Mutating a nanobody against the chaperone TorD

The target was the cytoplasmic chaperone TorD from Sphingomonas, or possibly one domain of it: MEQLSPTDALREAISRVGSQSAMGRLVGVTQAAVWGWLKLNKPLPAEHVLLVERETGIPKEVLRPDIYPDDSATPRASLEPAR

The starting nanobody, numbered sequentially along its chain: DVQLVESGGGLVQPGGSLRLSCAASGDKLEDYVNGWYRQAPGKQRELVATILLSGIIAYADSVKGRFTISRDNAKNTVYLQMNSLRPEDTAVYYCNAFPPRRSSKFTDYWGQGTLVTVSS

The predicted pose of the binder on its target:
């Protein structure tokens, strides 16, 4: 069960990247733009979702569930091997 | 599912250097976002340096130019080279591995920590 809202997922992504400034450098925006997303409780903008997933490991379905629904929640006994 | 063990901490004079190591077992560190964090007494834990999944490296502003993060994939070990150490660098240093998107839980893996004391 997911515990993170899209805004909290953005905060977690920023934490993994290191800072608002580092997120800005990663996605090609200013630190002020990143701060603005957080101040307005926005999720990560759609154009940055795949890059941030690739770099941080936070699933796109968590970052933007409105764009990428979590179809992996459908039960399938052999979808993920045990490790 | 990955186990992390830090080493290399100790007492050092200002201006000195230390190299921290984070040896991993159970999984390959290269498949995780790897980071070094530190926590001084009475302060919140803060990021020091990170290696993202593509290999992009970021540093906290307070350590940029003085600290270098690296990873040796053959040894499954992440390092933090700390130069020009200052008393404000005194903290317990933790290594961290953030799992990739395949995790059904957002569970980070942390080492036990290694103490760095910078004092004259």
């Amino acid at each position: 069960m997911e515990q993170l809202s899209p805004t909290d997922a953005l905060r977690e992504a920023i934490s993994r990247v290191g800072s608002q400034s580092a997120m800005g450098r990663l996605v090609g925006v200013t630190q002020a733009a990143v701060w603005g997303w957080l101040k307005l409780n926005k999720p990560l903008p759609a154009e940055h979702v795949l890059l941030v997933e690739r770099e941080t490991g936070i699933p796109k379905e968590v970052l933007r569930p409105d764009i990428y629904p979590d179809d992996s929640a459908t039960p399938r006994a052999s979808l993920e091997p045990a490790r | 599912d990955v186990q992390l063990v830090e080493s290399g901490g100790g007492l050092v004079q200002p201006g000195g250097s230390l190299r921290l190591s984070c040896a991993a077992s159970g999984d390959k560190l290269e498949d995780y976002v790897n980071g070094w964090y530190r926590q001084a007494p009475g302060k919140q834990r803060e990021l020091v340096a990170t290696i993202l999944l593509s290999g992009i490296i970021a540093y906290a502003d307070s350590v940029k130019g003085r600290f270098t993060i690296s990873r040796d994939n053959a040894k499954n070990t992440v390092y933090l080279q700390m130069n020009s150490l200052r008393p404000e660098d005194t903290a317990v240093y933790y290594c961290n591995a953030f799992p990739p998107r395949r995790s059904s839980k957002f569970t980070d893996y942390w080492g036990q920590g290694t103490l760095v004391t910078v004092s004259s």

All structures and effects on binding described here were computed, not measured.

1. The first step made the binder mutation L52K, in CDR2. Predicted binding was reduced relative to the starting design, which remained the incumbent (the best design so far). L52 had rested against target V17, L26 and E55, whereas the lysine variant could not be placed reliably on the target. Despite the nearby glutamate, this partly hydrophobic site was probably a poor home for a charge.

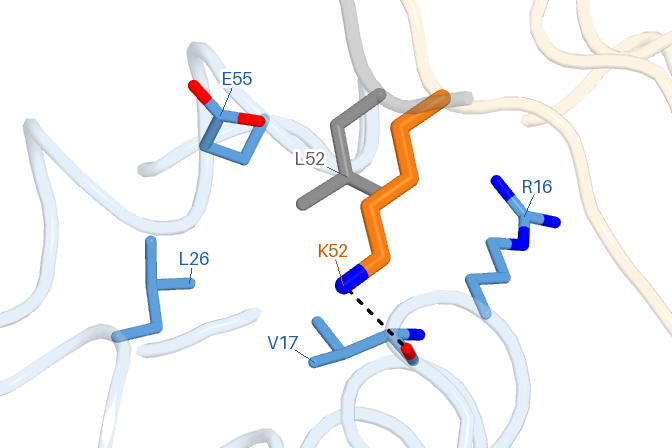
L52K beside target R16, V17, L26 and E55, with the old side chain gray, the new one orange and target residues blue, as in all the close-ups. These views use one predicted model apiece and draw its polar contacts as dashes; the text goes by what most predictions agree on, which may be fewer bonds.

2. With F98G+K105G, both in CDR3, predicted binding was essentially unchanged, and the pair was not kept. Removing the F98 ring ended its contact with target R16, but binder P99 now lay against that arginine and may have compensated. Position 105 made no lasting contact as either lysine or glycine.

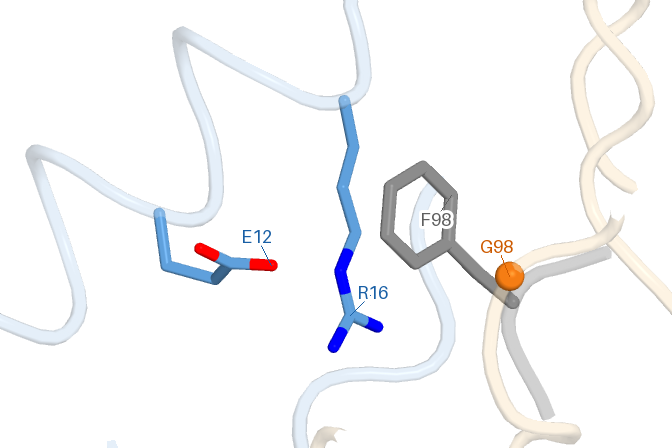
F98G, with target E12 and R16.

3. L52I was computed to be unfavorable and was dropped. The leucine's contacts with target V17, L26 and E55 gave way to an uncertain binding mode. Isoleucine is about as hydrophobic as leucine but branches closer to the backbone, which suggested that shape mattered here as well as polarity.

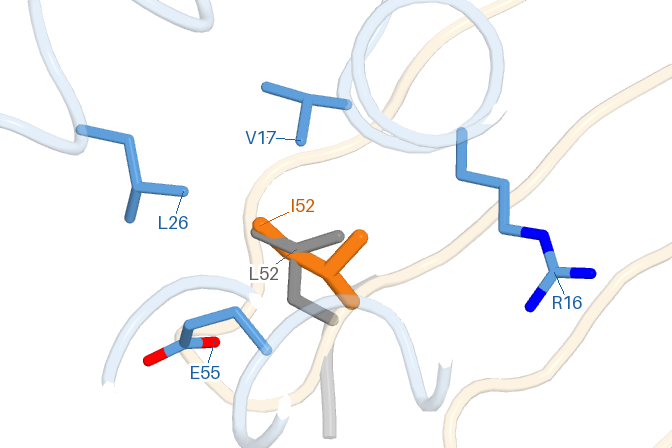
L52I, with target R16, V17, L26 and E55.

4. A58N, in CDR2, improved the modelled interface greatly and became the incumbent. The alanine had only grazed target V17 and A22. The asparagine lay against A22 and hydrogen-bonded to the backbone of V17 and to target R25. An amide can both donate and accept hydrogen bonds, and the gain probably came from reaching polar partners that a methyl group could not use.

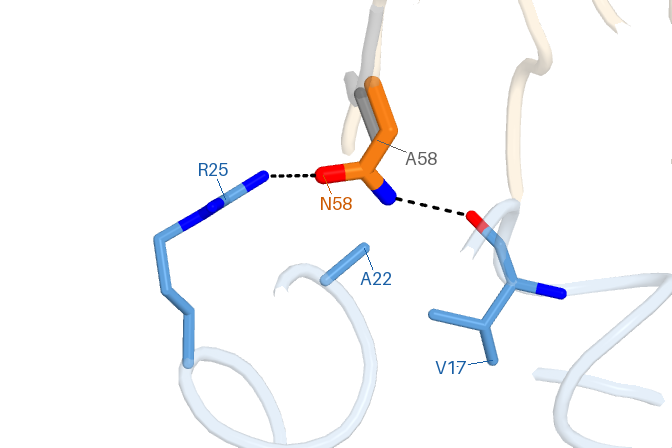
A58N, with target V17, A22 and R25.

5. K28S, in CDR1, left predicted binding about where it was and was not adopted. Neither side chain engaged the target consistently, so shortening the residue and removing its charge had no evident interaction to disturb.

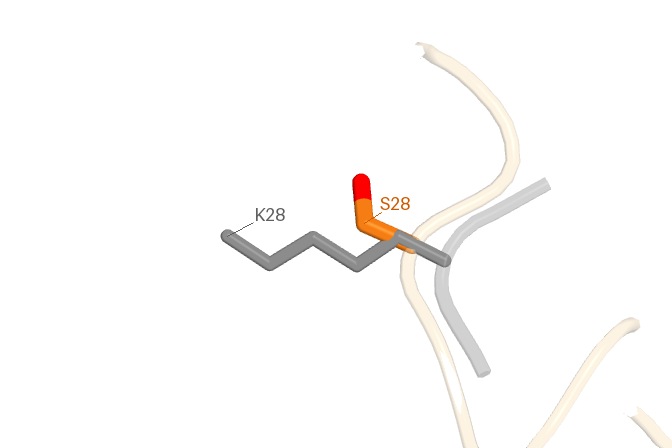
K28S, with no target residue near enough to be drawn.

6. L52I, now made alongside N58, was expected to hurt considerably, and leucine stayed. This time the isoleucine met target V17 and E55, just as the leucine did in the incumbent. The contacts therefore did not explain the loss, although a poorer fit of the differently branched side chain would agree with step 3.

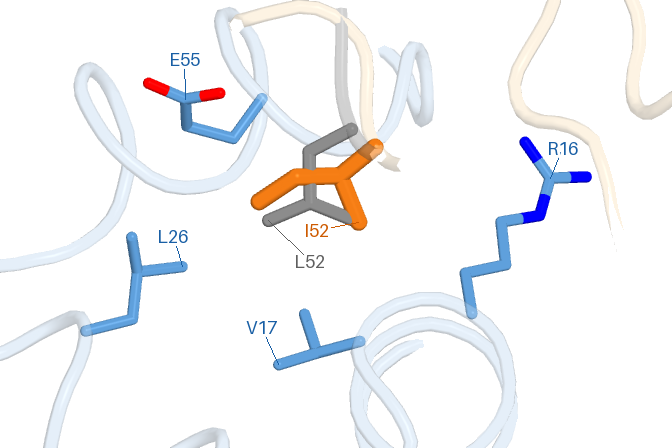
L52I in the N58 design, with target R16, V17, L26 and E55.

7. The CDR1 charge reversal D31R was computed to be neutral, and the incumbent stood. Neither residue held a contact with the target. Elsewhere, binder R101 gained a main-chain hydrogen bond with target G57, while binder T50 lost its bond to the backbone of target R16. These shifts may have offset each other, or both may have mattered little.

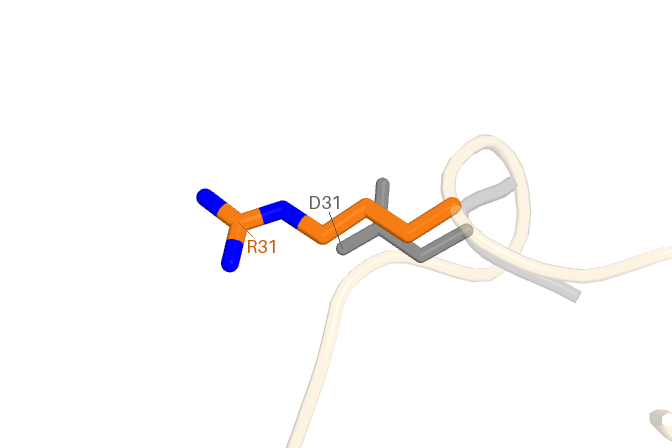
D31R, with no target residue within drawing range.

8. Predicted binding was improved by P99R, in CDR3, which joined N58 in the incumbent. The proline's backbone had hydrogen-bonded to target R16, yet the arginine found no regular partner. The gains lay elsewhere: binder L53 settled against target T56, F98 against target I58, and P100 against target G57. Binder D108 also no longer sat close to the like-charged target E12. Proline restricts the backbone, so replacing it may have let the loop seat its other residues better.

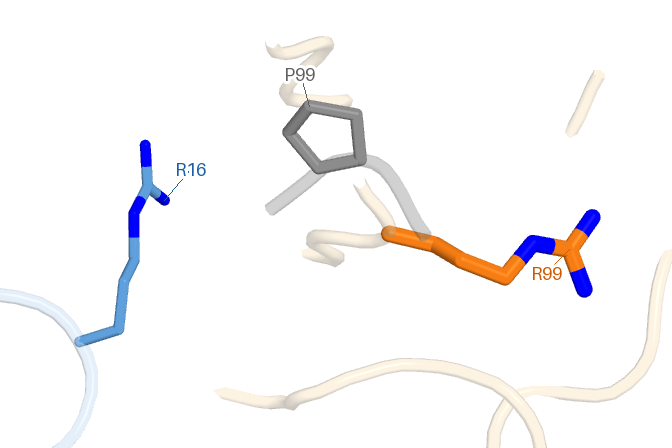
P99R, with target R16.

9. F98W made the modelled interface deteriorate sharply and was discarded. The phenylalanine had lain against target R16 and I58, but with tryptophan no dependable complex emerged. The larger ring may have overfilled the space. Since glycine had been tolerated in the paired mutation of step 2, on an earlier design, excess bulk seemed a likelier cause than an absolute need for phenylalanine.

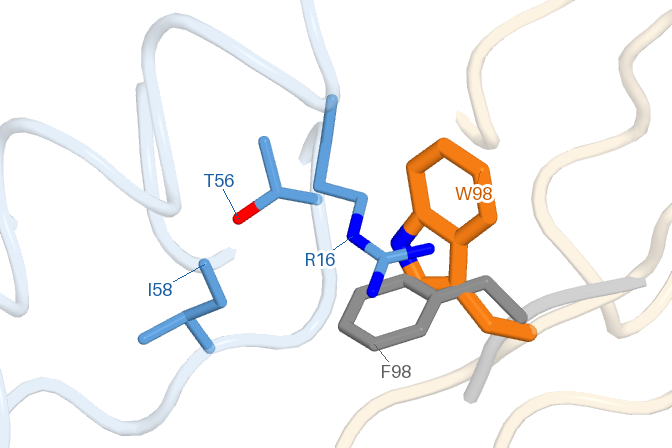
F98W overlaid on the incumbent's pose, with target R16, T56 and I58.

10. D108E, in CDR3, was computed to be strongly unfavorable, so aspartate was retained. D108 had formed a salt bridge with target R16, and the glutamate variant had no well-defined placement. The charge was the same, which pointed to geometry. An extra methylene could have carried the carboxylate past its best position at R16, or toward the negative charge of target E12.

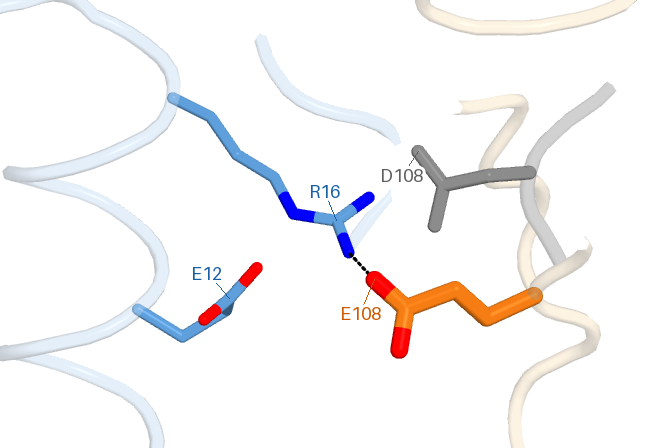
D108E, with target E12 and R16.

11. With S54D, in CDR2, predicted binding was greatly reduced, and the mutation was rejected. The serine had hydrogen-bonded to target E55 through both its backbone and its side chain. The aspartate variant could not be positioned with any certainty. Replacing a hydroxyl donor with a carboxylate would be expected both to remove a bond and to repel the glutamate.

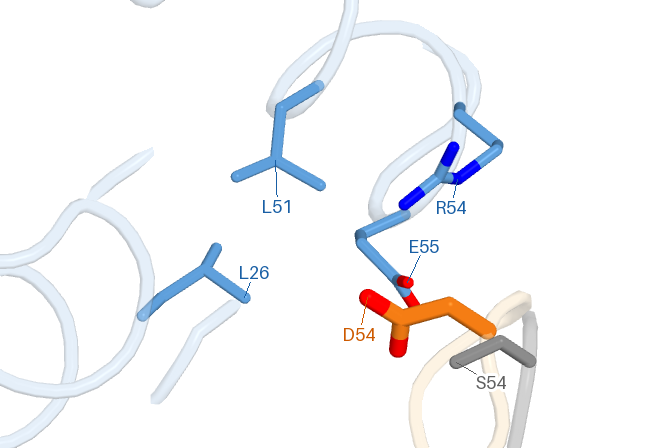
S54D overlaid on the incumbent's pose, with target L26, L51, R54 and E55.

12. The CDR2 pair L52R+L53H was expected to hurt badly and was not carried forward. L52 had covered target V17 and E55, while L53 had leaned on target E55 and T56 and shared a main-chain hydrogen bond with E55. No reliable binding mode remained once both were polar. The arginine recalled the lysine of step 1, but the loss could not be assigned to either mutation alone.

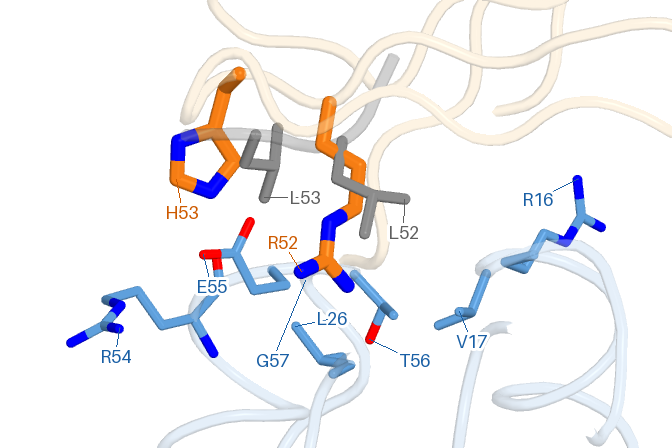
L52R+L53H overlaid on the incumbent's pose, with target residues including V17, L26, E55 and T56.

13. S104N, in CDR3, made no appreciable difference to predicted binding, and serine stayed. The serine had brushed target M1, E2 and Q3, and the asparagine made fuller contact with M1 and Q3. Chain ends are often mobile, which may be why closer contact with the target's N-terminus brought no benefit.

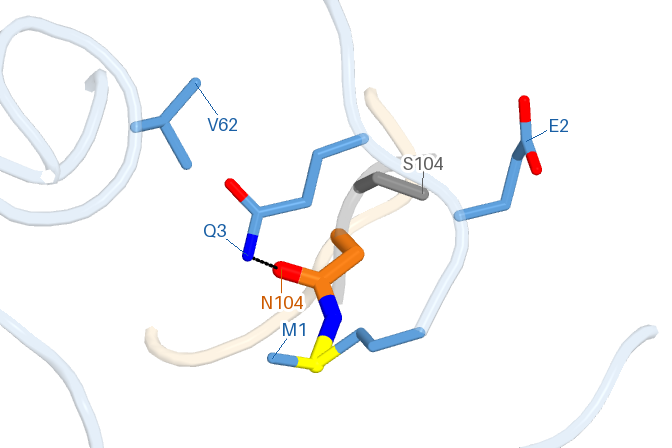
S104N, with target M1, E2, Q3 and V62.

14. Under T50I+L53F, both in CDR2, the modelled interface deteriorated markedly, and the incumbent was kept. T50 had been only lightly in touch with target R16 and V17, and the isoleucine pressed against R16. F53 preserved the main-chain hydrogen bond with target E55 but lay against target R54 and E55, where leucine had met E55 and T56. The binder also adopted a different pose. The added bulk may have displaced it, though the step did not separate the two mutations.

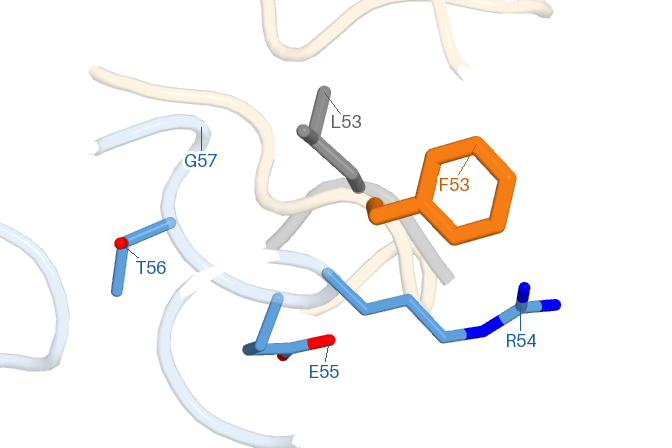
L53F, with target R54, E55, T56 and G57.

15. I56R, in CDR2 of the binder, reduced predicted binding and was set aside. The isoleucine had sat at the fringe of target L26 and E55. The arginine made closer contact with L26 but formed no salt bridge with E55. Placing a charged residue beside a leucine, without a compensating partner, may have cost more than the contact returned.

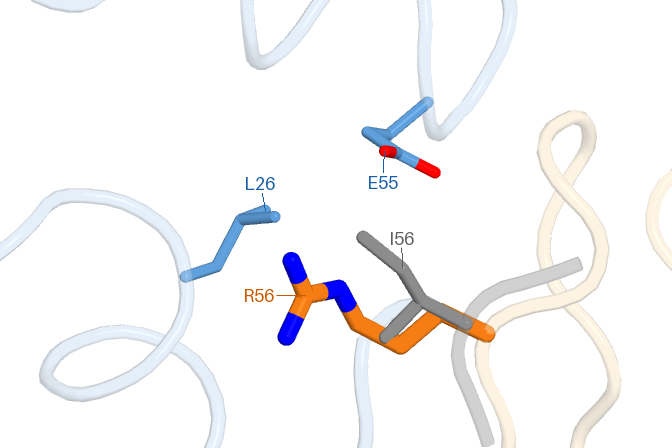
I56R, with target L26 and E55.

16. L53W was computed to be highly unfavorable, and leucine was again retained. L53 had combined side-chain contact to target E55 and T56 with a main-chain hydrogen bond to E55, whereas the tryptophan variant gave no trustworthy complex. A large ring may have kept the two backbones from meeting in their former arrangement. That reading fitted steps 12 and 14, although this was the only mutation of L53 made on its own.

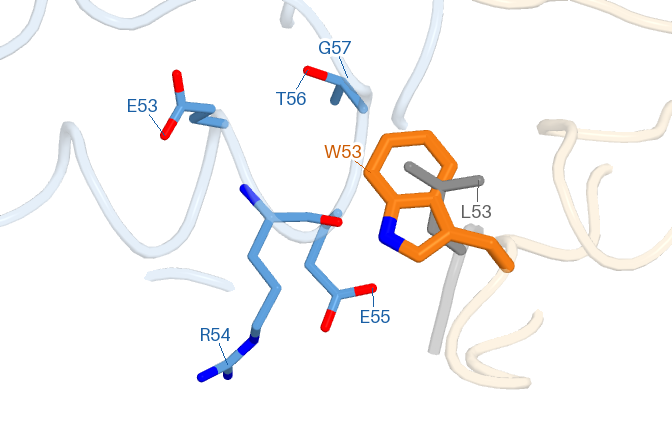
L53W overlaid on the incumbent's pose, with target E53, R54, E55, T56 and G57.

17. Predicted binding was much reduced by T50Q, which was not kept. The threonine only skimmed target R16 and V17 in this incumbent, yet glutamine left the binder's position unresolved. So light a contact did not account for so large a loss, but there may have been too little room for a longer side chain.

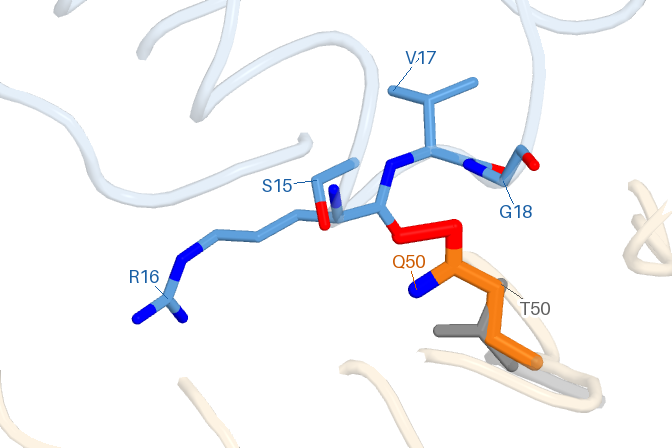
T50Q, with target S15, R16, V17 and G18.

18. D31R+P100F, in CDR1 and CDR3 respectively, was expected to help, and both mutations entered the incumbent. Position 31 still made no persistent contact. P100 had rested on target G57 and I58, whereas the phenylalanine reached target P59 and V62, a hydrophobic surface well suited to an aromatic ring. Binder R102 also gained a salt bridge with target D70. D31R alone had been neutral in step 7, so P100F was the likelier source of the gain, although it was never tested by itself.

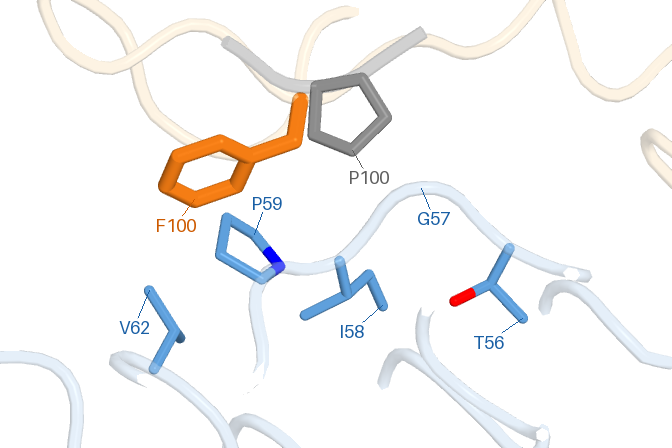
P100F, with target T56, G57, I58, P59 and V62.

19. T50D caused a steep deterioration of the modelled interface, and threonine stayed. In this incumbent T50 hydrogen-bonded to the backbone of target R16, while the aspartate variant had no credible placement. Aspartate cannot normally donate a hydrogen bond from its side chain, and its charge would be costly to bury. Together with steps 14 and 17, this suggested a confined site suited to a small, uncharged residue.

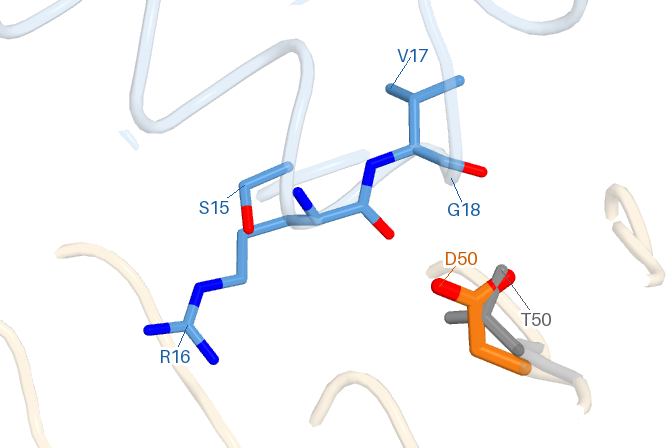
T50D overlaid on the incumbent's pose, with target S15, R16, V17 and G18.

The best design was the incumbent from step 18, carrying D31R+A58N+P99R+P100F. Its interface was modelled with confidence, and its predicted binding was greatly improved over the start.

Its sequence: DVQLVESGGGLVQPGGSLRLSCAASGDKLERYVNGWYRQAPGKQRELVATILLSGIINYADSVKGRFTISRDNAKNTVYLQMNSLRPEDTAVYYCNAFRFRRSSKFTDYWGQGTLVTVSS

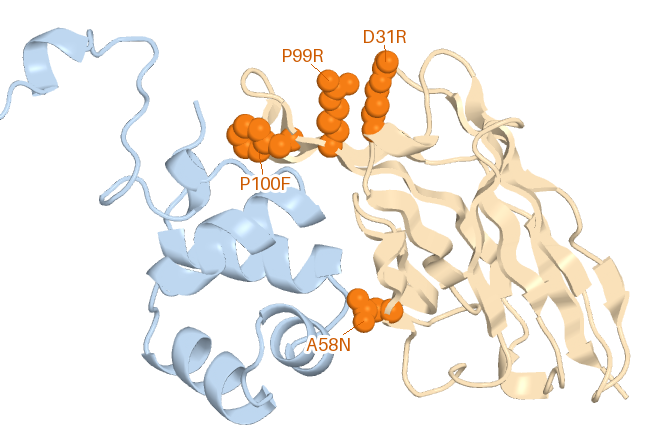
The whole final complex, with the target pale blue, the binder pale orange and the side chains that differ from the start shown as orange spheres.

On this target, the predictions favored a closely fitted CDR2. They preferred leucine at binder position 52, against target V17 and E55, and at 53, against target E55 and T56, with the main chain of 53 bonded to E55. They favored a serine donor at 54 for that same glutamate, and a small, neutral threonine at 50 beside the backbone of target R16. The largest computed gain came from asparagine at 58, whose amide reached the target's V17 backbone and R25. Binder V33 and L47 added contacts with target T56 and G18 but were never varied.

In CDR3, the predictions favored a short acidic residue at 108, paired with target R16, and arginine over proline at 99, probably for the sake of loop shape. Phenylalanine suited 98, against target R16 and I58, and apparently 100, against target P59 and V62. The untested binder residues R102 and F106 completed the interface, the first pairing with target D70 and the second lying against target L4, E12 and I58.

The predictions argued against tryptophan at binder positions 53 and 98, a longer or acidic side chain at 50, lysine or isoleucine at 52, a negative charge at 54, arginine at 56 and a longer acid at 108. Even conservative mutations were computed to be costly at some of these sites, while the single mutations at the outlying positions 28, 31 and 104 left predicted binding unchanged.